Interviewer: The target is Growth inhibitor, from Eubacteriales.

Target sequence: MSFSIRRGDIFYVHKFGIQVGSEEHTGRPGVVVSCDEGNRYSETVQVAFCTTQPKSNLPTHVEILSTGRASTVMCEQINTVSLERLGNYIGRCTAEEMRDIDIAVATALGLKKYPGLIERLKEREQQVEKREAVVGKETDTKAALELATVKAERDTYRRLYEDLIRGFIPTAPAGA

Starting minibinder: SNLMTKEEFGELFEELSMMMRAADYEADDAAEAGDADLERELRRAVRRLQALTFEAERLYAERFGSD

In silico complex, binder last:
Amino acid sequence: MSFSIRRGDIFYVHKFGIQVGSEEHTGRPGVVVSCDEGNRYSETVQVAFCTTQPKSNLPTHVEILSTGRASTVMCEQINTVSLERLGNYIGRCTAEEMRDIDIAVATALGLKKYPGLIERLKEREQQVEKREAVVGKETDTKAALELATVKAERDTYRRLYEDLIRGFIPTAPAGA
Amino acid sequence: SNLMTKEEFGELFEELSMMMRAADYEADDAAEAGDADLERELRRAVRRLQALTFEAERLYAERFGSD
């Protein structure tokens, strides 16, 4: 079975070219941060390297669990990596982890507008969680309306975020 | 011999890796389809496969030393 490389995949990344056998299970873990469309047609991907060692609390560092152990993604260490250097698959970041990584990557690259959009999405997701926990079987019309409003805002920001990260939007954006 | 070779460990690591990737991609599809129960079960399977991979890593290191 052949798989396309997806944004958020975590692979071992080797220092040198093709590895075989147990060597496929060595190297530094890296999170694919390049977009799915680019990954499909390129012989390279962009990765942010991970470590399990304790690290300074930098705004470009993101803690993840999706490697199967506590790991820090160092989003200031983005590298172009040929597909030959990718070893075995380790895991896949959750949507929440990828949103944190998106903020950290944008910070590392000085892209101020992008983190604001992602932060608004996170805020609305948290508001939905809080309001769903409050809304019970008994009717509270005001609480139900507030939940519906926050859900609509979350869905709008999610669509904008997903459109931004697809990386294959034509020269005339669909929403413009 | 009855003990696993380096080649057999490499095959095991690759097989577990492919199983985890397939399960994660199916979980992504389940999440997109709104099937939260299926997504949760597939993610749980991935974590179990990760634990198996860690155990295999320990056995490999014990037999052949760390790389």
């Amino acid at each position: 079975m052949s798989f396309s490389i997806r944004r958020g995949d975590i692979f071992y990344v080797h220092k040198f070219g093709i590895q075989v056998g147990s060597e496929e299970h060595t190297g530094r873990p890296g999170v694919v941060v390049s977009c799915d469309e680019g990954n499909r047609y390129s012989e390279t991907v962009q990765v942010a390297f991970c470590t399990t060692q304790p690290k300074s609390n930098l705004p470009t560092h993101v803690e993840i669990l999706s490697t199967g152990r506590a790991s820090t993604v160092m989003c200031e260490q983005i590298n172009t990596v040929s597909l030959e250097r990718l070893g075995n698959y380790i895991g896949r970041c959750t949507a929440e982890e990828m949103r944190d990584i998106d903020i950290a990557v944008a910070t590392a690259l000085g892209l101020k507008k992008y983190p604001g959009l992602i932060e608004r999405l996170k805020e609305r997701e948290q508001q939905v969680e809080k309001r769903e926990a409050v809304v019970g079987k008994e009717t509270d019309t005001k609480a139900a309306l507030e939940l519906a409003t926050v859900k609509a805002e979350r869905d709008t920001y999610r669509r904008l975020y997903e459109d931004l990260i697809r990386g294959f939007i034509p020269t005339a954006p669909a929403g413009a | 011999s009855n003990l696993m070779t380096k080649e057999e460990f490499g095959e095991l690591f690759e097989e577990l890796s492919m199983m985890m990737r397939a399960a994660d991609y199916e979980a992504d599809d389940a999440a997109e389809a709104g099937d939260a129960d299926l997504e949760r079960e597939l993610r749980r399977a991935v974590r179990r496969l990760q634990a198996l991979t860690f155990e295999a890593e320990r056995l490999y290191a014990e037999r052949f030393g760390s790389d």

Designer: All structures and binding outcomes here come from computation, not from experiment.

Interviewer: In the binder's second helix, F54 rests against target G68 and R69. Where is the F54M variant predicted to land relative to the starting design?

Designer: On par, so the start remains the reference. Methionine keeps the contact with G68 but loses R69, which suggests that a flexible hydrophobic chain can do much of the ring's job.

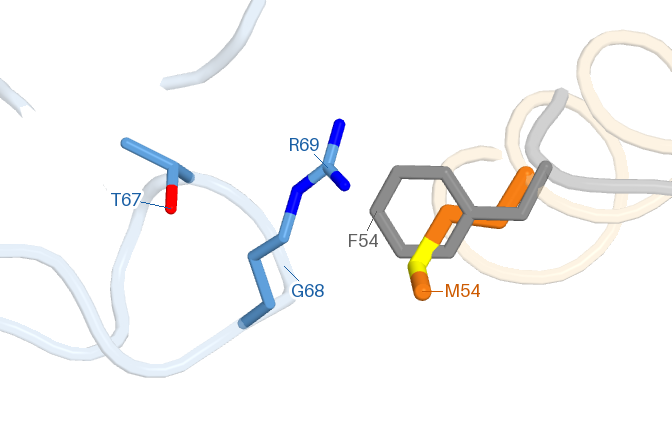
F54M beside target T67, G68 and R69, with the old side chain gray, the new one orange and target residues blue. These views use one predicted model apiece and draw its polar contacts as dashes; a bond that most other predictions lack is treated as absent in the text.

Interviewer: E14, in the binder's first helix, only grazes target N88. What is the expected affinity change for E14S?

Designer: An increase, making this the reference. Serine also just grazes N88. Elsewhere, binder D24 now packs against target Y89, while binder R21 loses a hydrogen bond to the target's S4 backbone. These contacts don't clearly explain the gain.

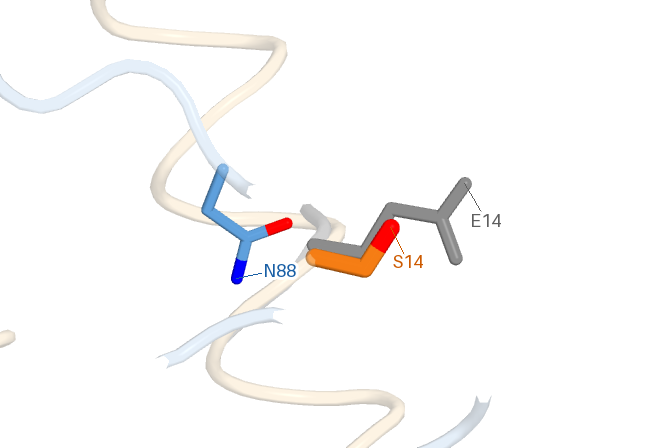
E14S beside target N88.

Interviewer: Its neighbor F13 lies against target H25. What happens to predicted affinity with F13L?

Designer: It falls sharply, and the binder has no reliable placement. Leucine is still hydrophobic, so the target's histidine may need the broad, flat face of an aromatic partner.

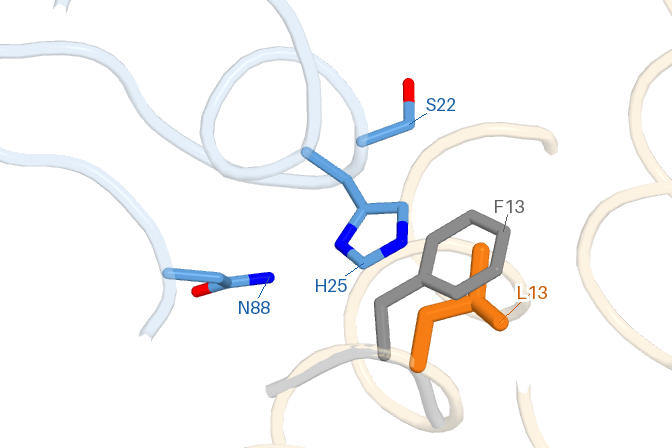
F13L laid onto the earlier pose, near target S22, H25 and N88.

Interviewer: Binder D24 hydrogen-bonds to target Y89 and touches R92. Binder Y25 lies against target F3 and R6 and hydrogen-bonds to D9 and the S4 backbone. F54 still covers target G68 and R69. Would D24T, Y25R and F54Y together hurt the predicted grip?

Designer: Yes, badly, leaving no trustworthy pose. Losing an acid and adding a positive charge near the target's R6 and R92 could be unfavorable, but no edit is isolated here.

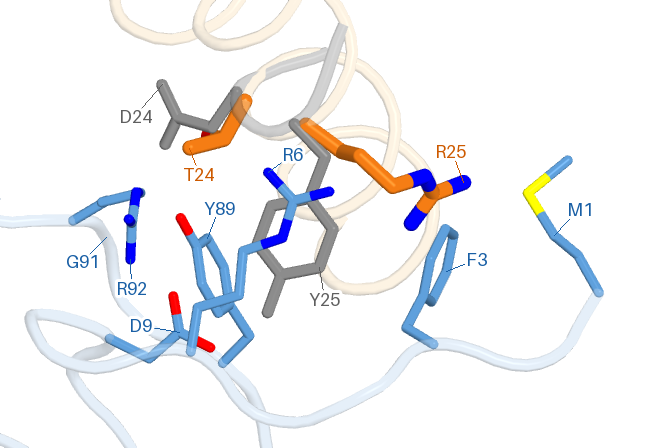
Y25R and D24T laid onto the earlier pose, near target F3, R6, D9, Y89 and R92.

Interviewer: Binder A22 touches target F3, Y25 bonds to target D9, and F54 meets target G68 and R69. How would you classify the variant with A22R, Y25H and F54E?

Designer: Strongly affinity-reducing, by prediction. The binder adopts a different pose, in which none of the new residues keeps a steady hold on the target. Disturbing the packing of both helices at once may be responsible.

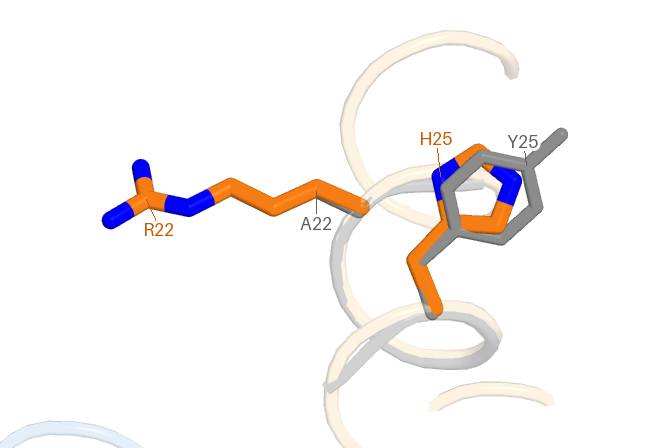
Y25H and A22R, with the old binder laid onto the new pose and no target residue close enough to draw.

Interviewer: Binder K6 brushes target S22. Binder R21 lies against target F3, F11 and Y89 and bonds to the F3 backbone. Binder E57 hydrogen-bonds to target H25 and forms a salt bridge with R69. Do K6V, R21E and E57M weaken the modelled interaction?

Designer: Yes, greatly, and no dependable complex emerges. Glutamate cannot donate arginine's hydrogen bond, and methionine cannot form a salt bridge. Either could matter.

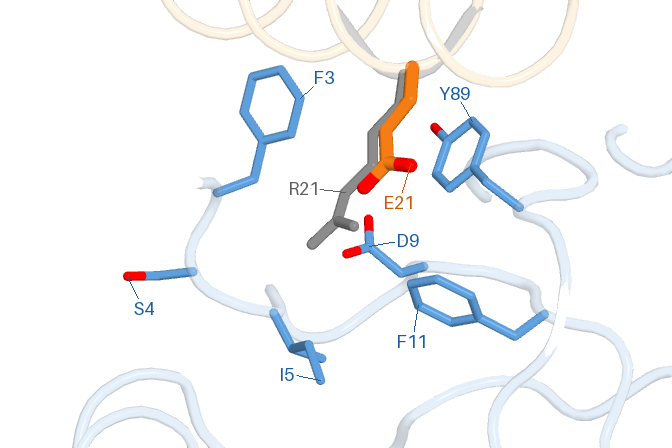
R21E laid onto the earlier pose, near target F3, S4, D9, F11 and Y89.

Interviewer: Binder M18 and Y25 both touch target F3, while E57 engages target H25 and R69. Where is the variant with M18K, Y25K and E57A predicted to land?

Designer: Far below the reference, with its position uncertain. Lysines replace good partners for the target's phenylalanine, and alanine removes an acid. The cost could come from any of them.

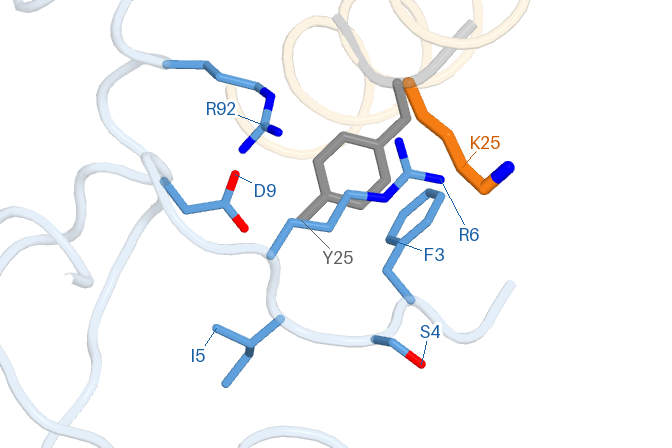
Y25K laid onto the earlier pose, near target F3, S4, R6, D9 and R92.

Interviewer: In the binder's second helix, Q50 hydrogen-bonds to the backbone of target S66 and I90. Binder D24 sits by target Y89 and R92, and E57 pairs with target R69. What affinity change is expected from D24N, Q50R and E57K?

Designer: A large decrease, without a convincing pose. Every edit makes the binder more positive, which plausibly suits this arginine-bearing surface poorly, though lost hydrogen bonds could also contribute.

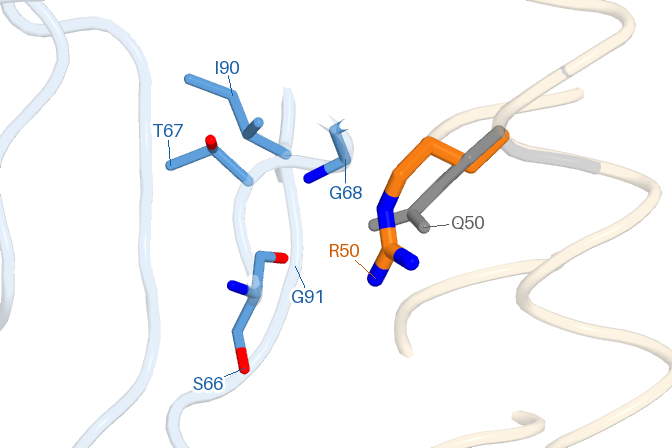
Q50R laid onto the earlier pose, near target S66, G68 and I90.

Interviewer: Binder N2, in a loop, and E26, in the first helix, have no lasting target contacts. Y60, in the second helix, touches and hydrogen-bonds to target S22. What happens to predicted affinity with N2R, E26L and Y60K?

Designer: It rises, and all three edits enter the reference. R2 and L26 make no steady contact either, and K60 only skims S22. Binder Y25 gains a hydrogen bond to the target's R6 backbone. The benefit may be indirect, and the old bond to S22 appears dispensable.

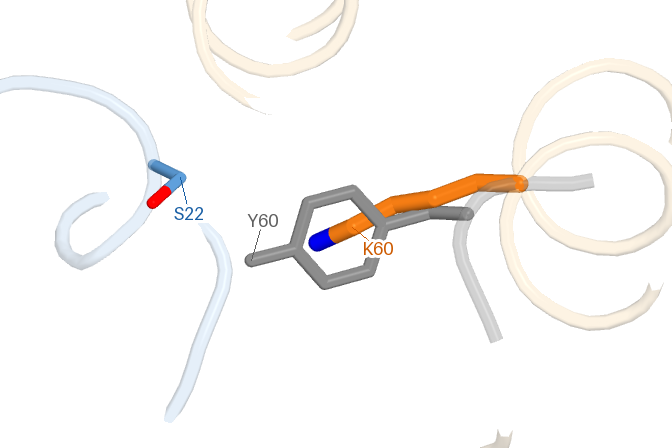
Y60K beside target S22.

Interviewer: Binder R21 now lies against target F11 and Y89, still bonding to the F3 backbone. Would R21Y alone hurt the predicted grip?

Designer: Yes, severely. Tyrosine packs against target F3, F11 and Y89 and bonds to the S4 backbone, but the pose shifts. Binder Y25 loses its hydrogen bonds to target S4, R6 and D9. The rigid ring seems to fit locally at the expense of its neighbor.

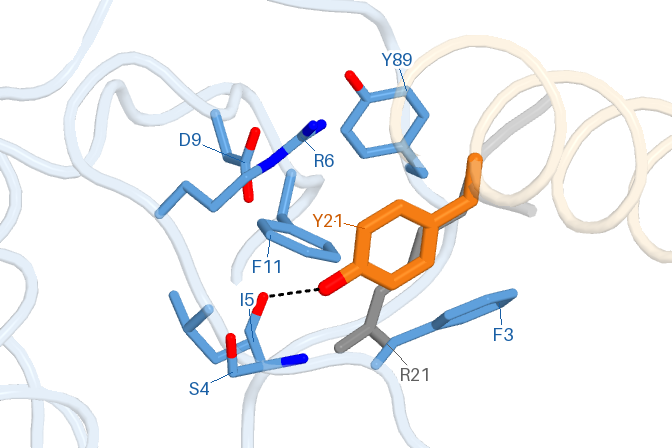
R21Y among target F3, S4, R6, D9, F11 and Y89.

Interviewer: Binder R21 and D24 both touch target Y89. Further along the same helix, D28 forms salt bridges with target R6 and R92. How would you classify R21Y, D24T and D28E together?

Designer: As strongly affinity-reducing in the prediction, with no settled placement. R21Y is damaging alone and may suffice to explain this, so we learn little about the other edits.

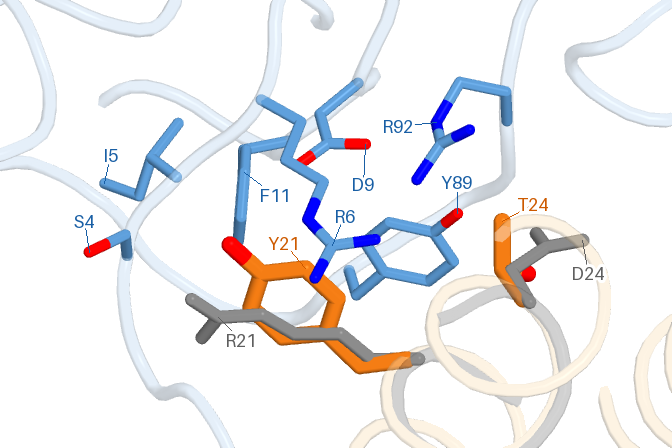
R21Y and D24T laid onto the earlier pose, near target R6, F11, Y89 and R92.

Interviewer: Binder Y25 now packs against target R6, D9 and R92, bonding to D9 and the backbone of S4 and R6. Does Y25R alone weaken the modelled interaction?

Designer: Yes, by a wide margin, and the pose moves. Arginine touches target F3 and bonds to S4, but it misses D9 and sits near the positive R6. Repulsion may add to the loss of tyrosine's combination of ring packing and hydrogen bonding.

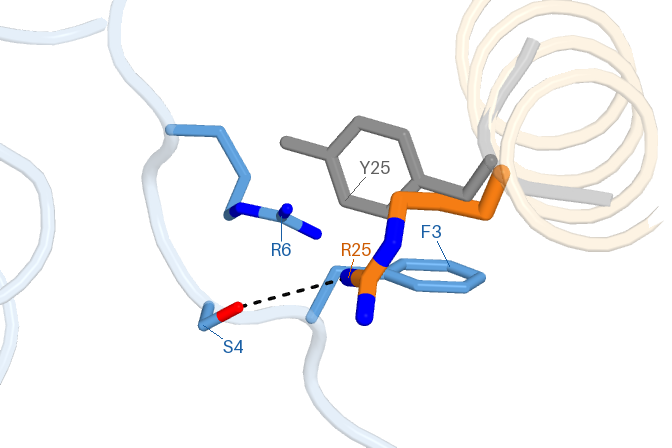
Y25R, with the old binder laid onto the new pose, near target F3, S4 and R6.

Interviewer: Binder R21 and D24 flank target Y89, and D28 pairs with target R6 and R92. Where is the variant with R21I, D24W and D28Y predicted to land?

Designer: Far below the reference, with no credible pose. Branched or bulky residues replace a row of charged ones, probably sacrificing polar interactions and perhaps crowding the surface.

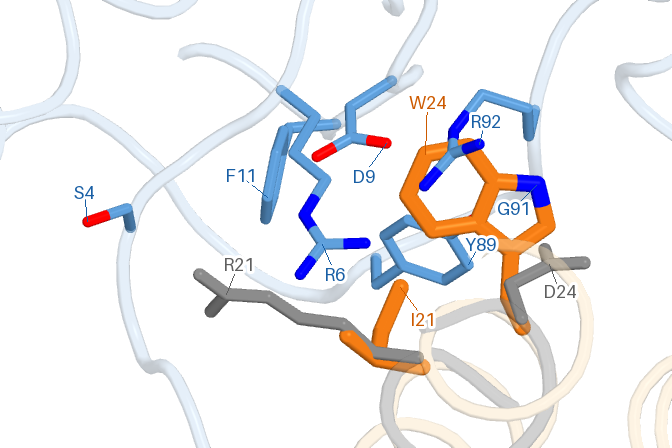
R21I and D24W laid onto the earlier pose, near target F11, Y89 and R92.

Interviewer: Binder D24 bonds to target Y89, Q50 to the target's S66 and I90 backbone, and F54 covers target G68 and R69. What is the expected affinity change for D24S, Q50L and F54Y?

Designer: A steep decrease, with a shifted pose. Serine keeps the bond to Y89, and tyrosine keeps the packing while adding a bond to the target's T67 backbone. Leucine, however, makes only glancing contacts and cannot replace glutamine's hydrogen bonds. That makes Q50L a suspect, though unproven.

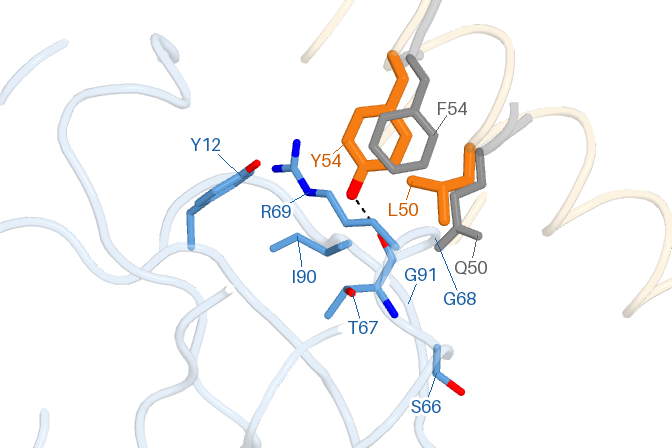
F54Y and Q50L near target S66, T67, G68, R69 and I90.

Interviewer: Binder K6 skims target S22, Y25 bonds to target S4, R6 and D9, and R43, in the second helix, sits near the like-charged target R92. What happens to predicted affinity with K6E, Y25Q and R43M?

Designer: It drops heavily, and the docking becomes unreliable. Any relief from repulsion at position 43 is not enough. Glutamine can hydrogen-bond but lacks tyrosine's ring and reach, a possible cause among the three edits.

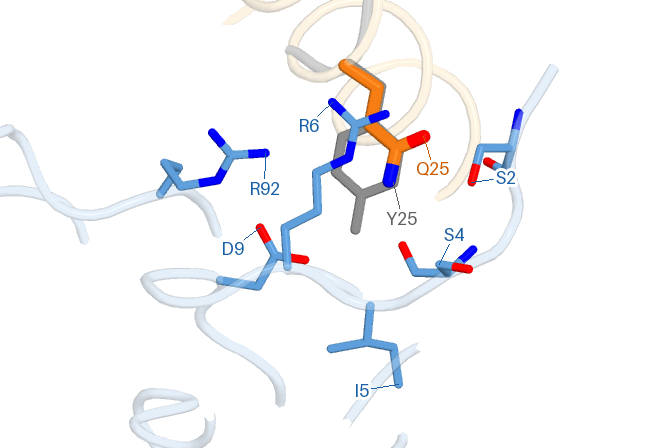
Y25Q laid onto the earlier pose, near target S4, R6, D9 and R92.

Interviewer: In the binder's first helix, M20 rests on target Y89 and D28 pairs with target R6 and R92. Q50 holds the target's S66 and I90 backbone. Would M20L, D28W and Q50F hurt the predicted grip?

Designer: Yes, considerably, and no clear pose remains. The aromatic replacements can supply neither the salt bridges nor glutamine's pattern of hydrogen bonds, which seems likelier to matter than the milder leucine edit.

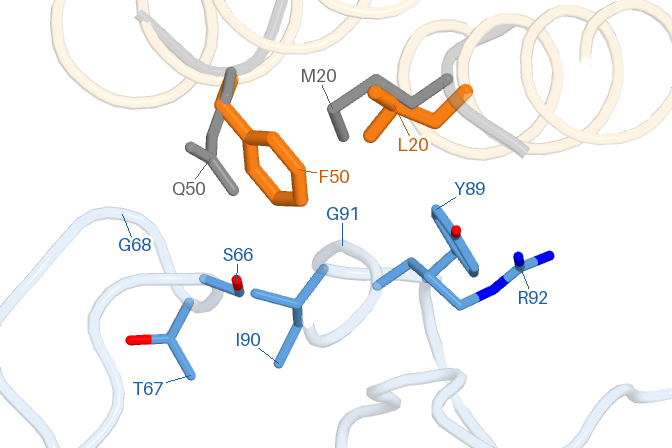
Q50F and M20L laid onto the earlier pose, near target S66, Y89 and I90.

Interviewer: Binder M20 touches target Y89, D28 bridges target R6 and R92, and F54 meets target G68 and R69. How would you classify M20I, D28E and F54Y together?

Designer: Affinity-enhancing, by prediction, and this becomes the reference. Isoleucine keeps the packing, glutamate keeps the salt bridges, and tyrosine adds a bond to the target's T67 backbone. Binder D24 gains a bond to the target's R92 backbone and binder R43 no longer sits close to R92, though Y25 loses its bond to R6. Preserving each residue's chemistry probably helps, but no single edit can take the credit.

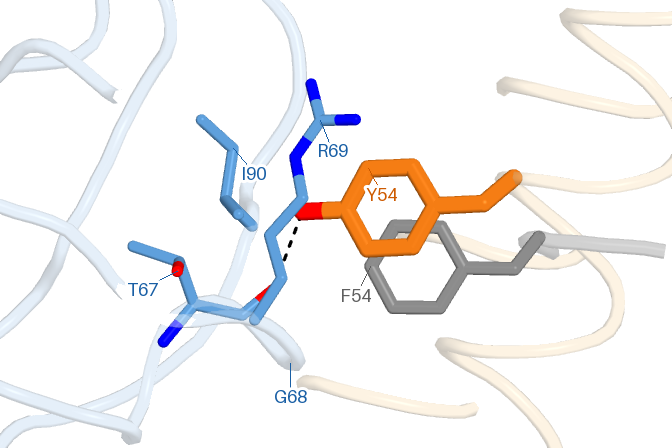
F54Y beside target T67, G68, R69 and I90.

Interviewer: Which design is best overall?

Designer: That one, carrying N2R, E14S, M20I, E26L, D28E, F54Y and Y60K. It is predicted to bind far better than the start, with a confidently modelled interface.

Final sequence: SRLMTKEEFGELFSELSMMIRAADYLAEDAAEAGDADLERELRRAVRRLQALTYEAERLKAERFGSD

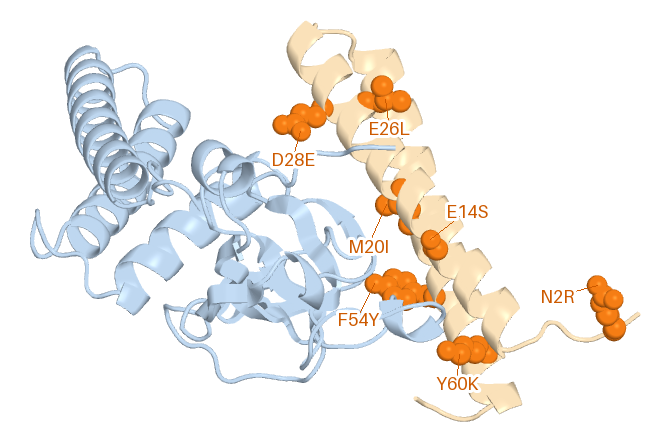
The final complex, with the target pale blue, the binder pale orange and side chains that differ from the start as orange spheres.

Interviewer: What does this target want from a binder?

Designer: The predictions most clearly favor keeping three residues in the binder's first helix: aromatic F13 against target H25, long, hydrogen-bonding R21 among target F3, F11 and Y89, and Y25 reaching target D9 and the S4 backbone. A single replacement at each is very costly in the models.

With less direct evidence, they favor a hydrophobic residue at binder position 20 and aspartate at 24 against target Y89, plus an acid at 28 for target R6 and R92. In the second helix, they favor glutamine at 50 for the target's backbone, glutamate at 57 for target H25, and a residue at 54 that covers target G68, with tyrosine also reaching T67.

The predictions leave room for change at peripheral positions such as 2, 14, 26 and 60. They argue against placing positive charge beside the target's arginines, or trading the central hydrogen bonds and salt bridges for hydrophobic bulk.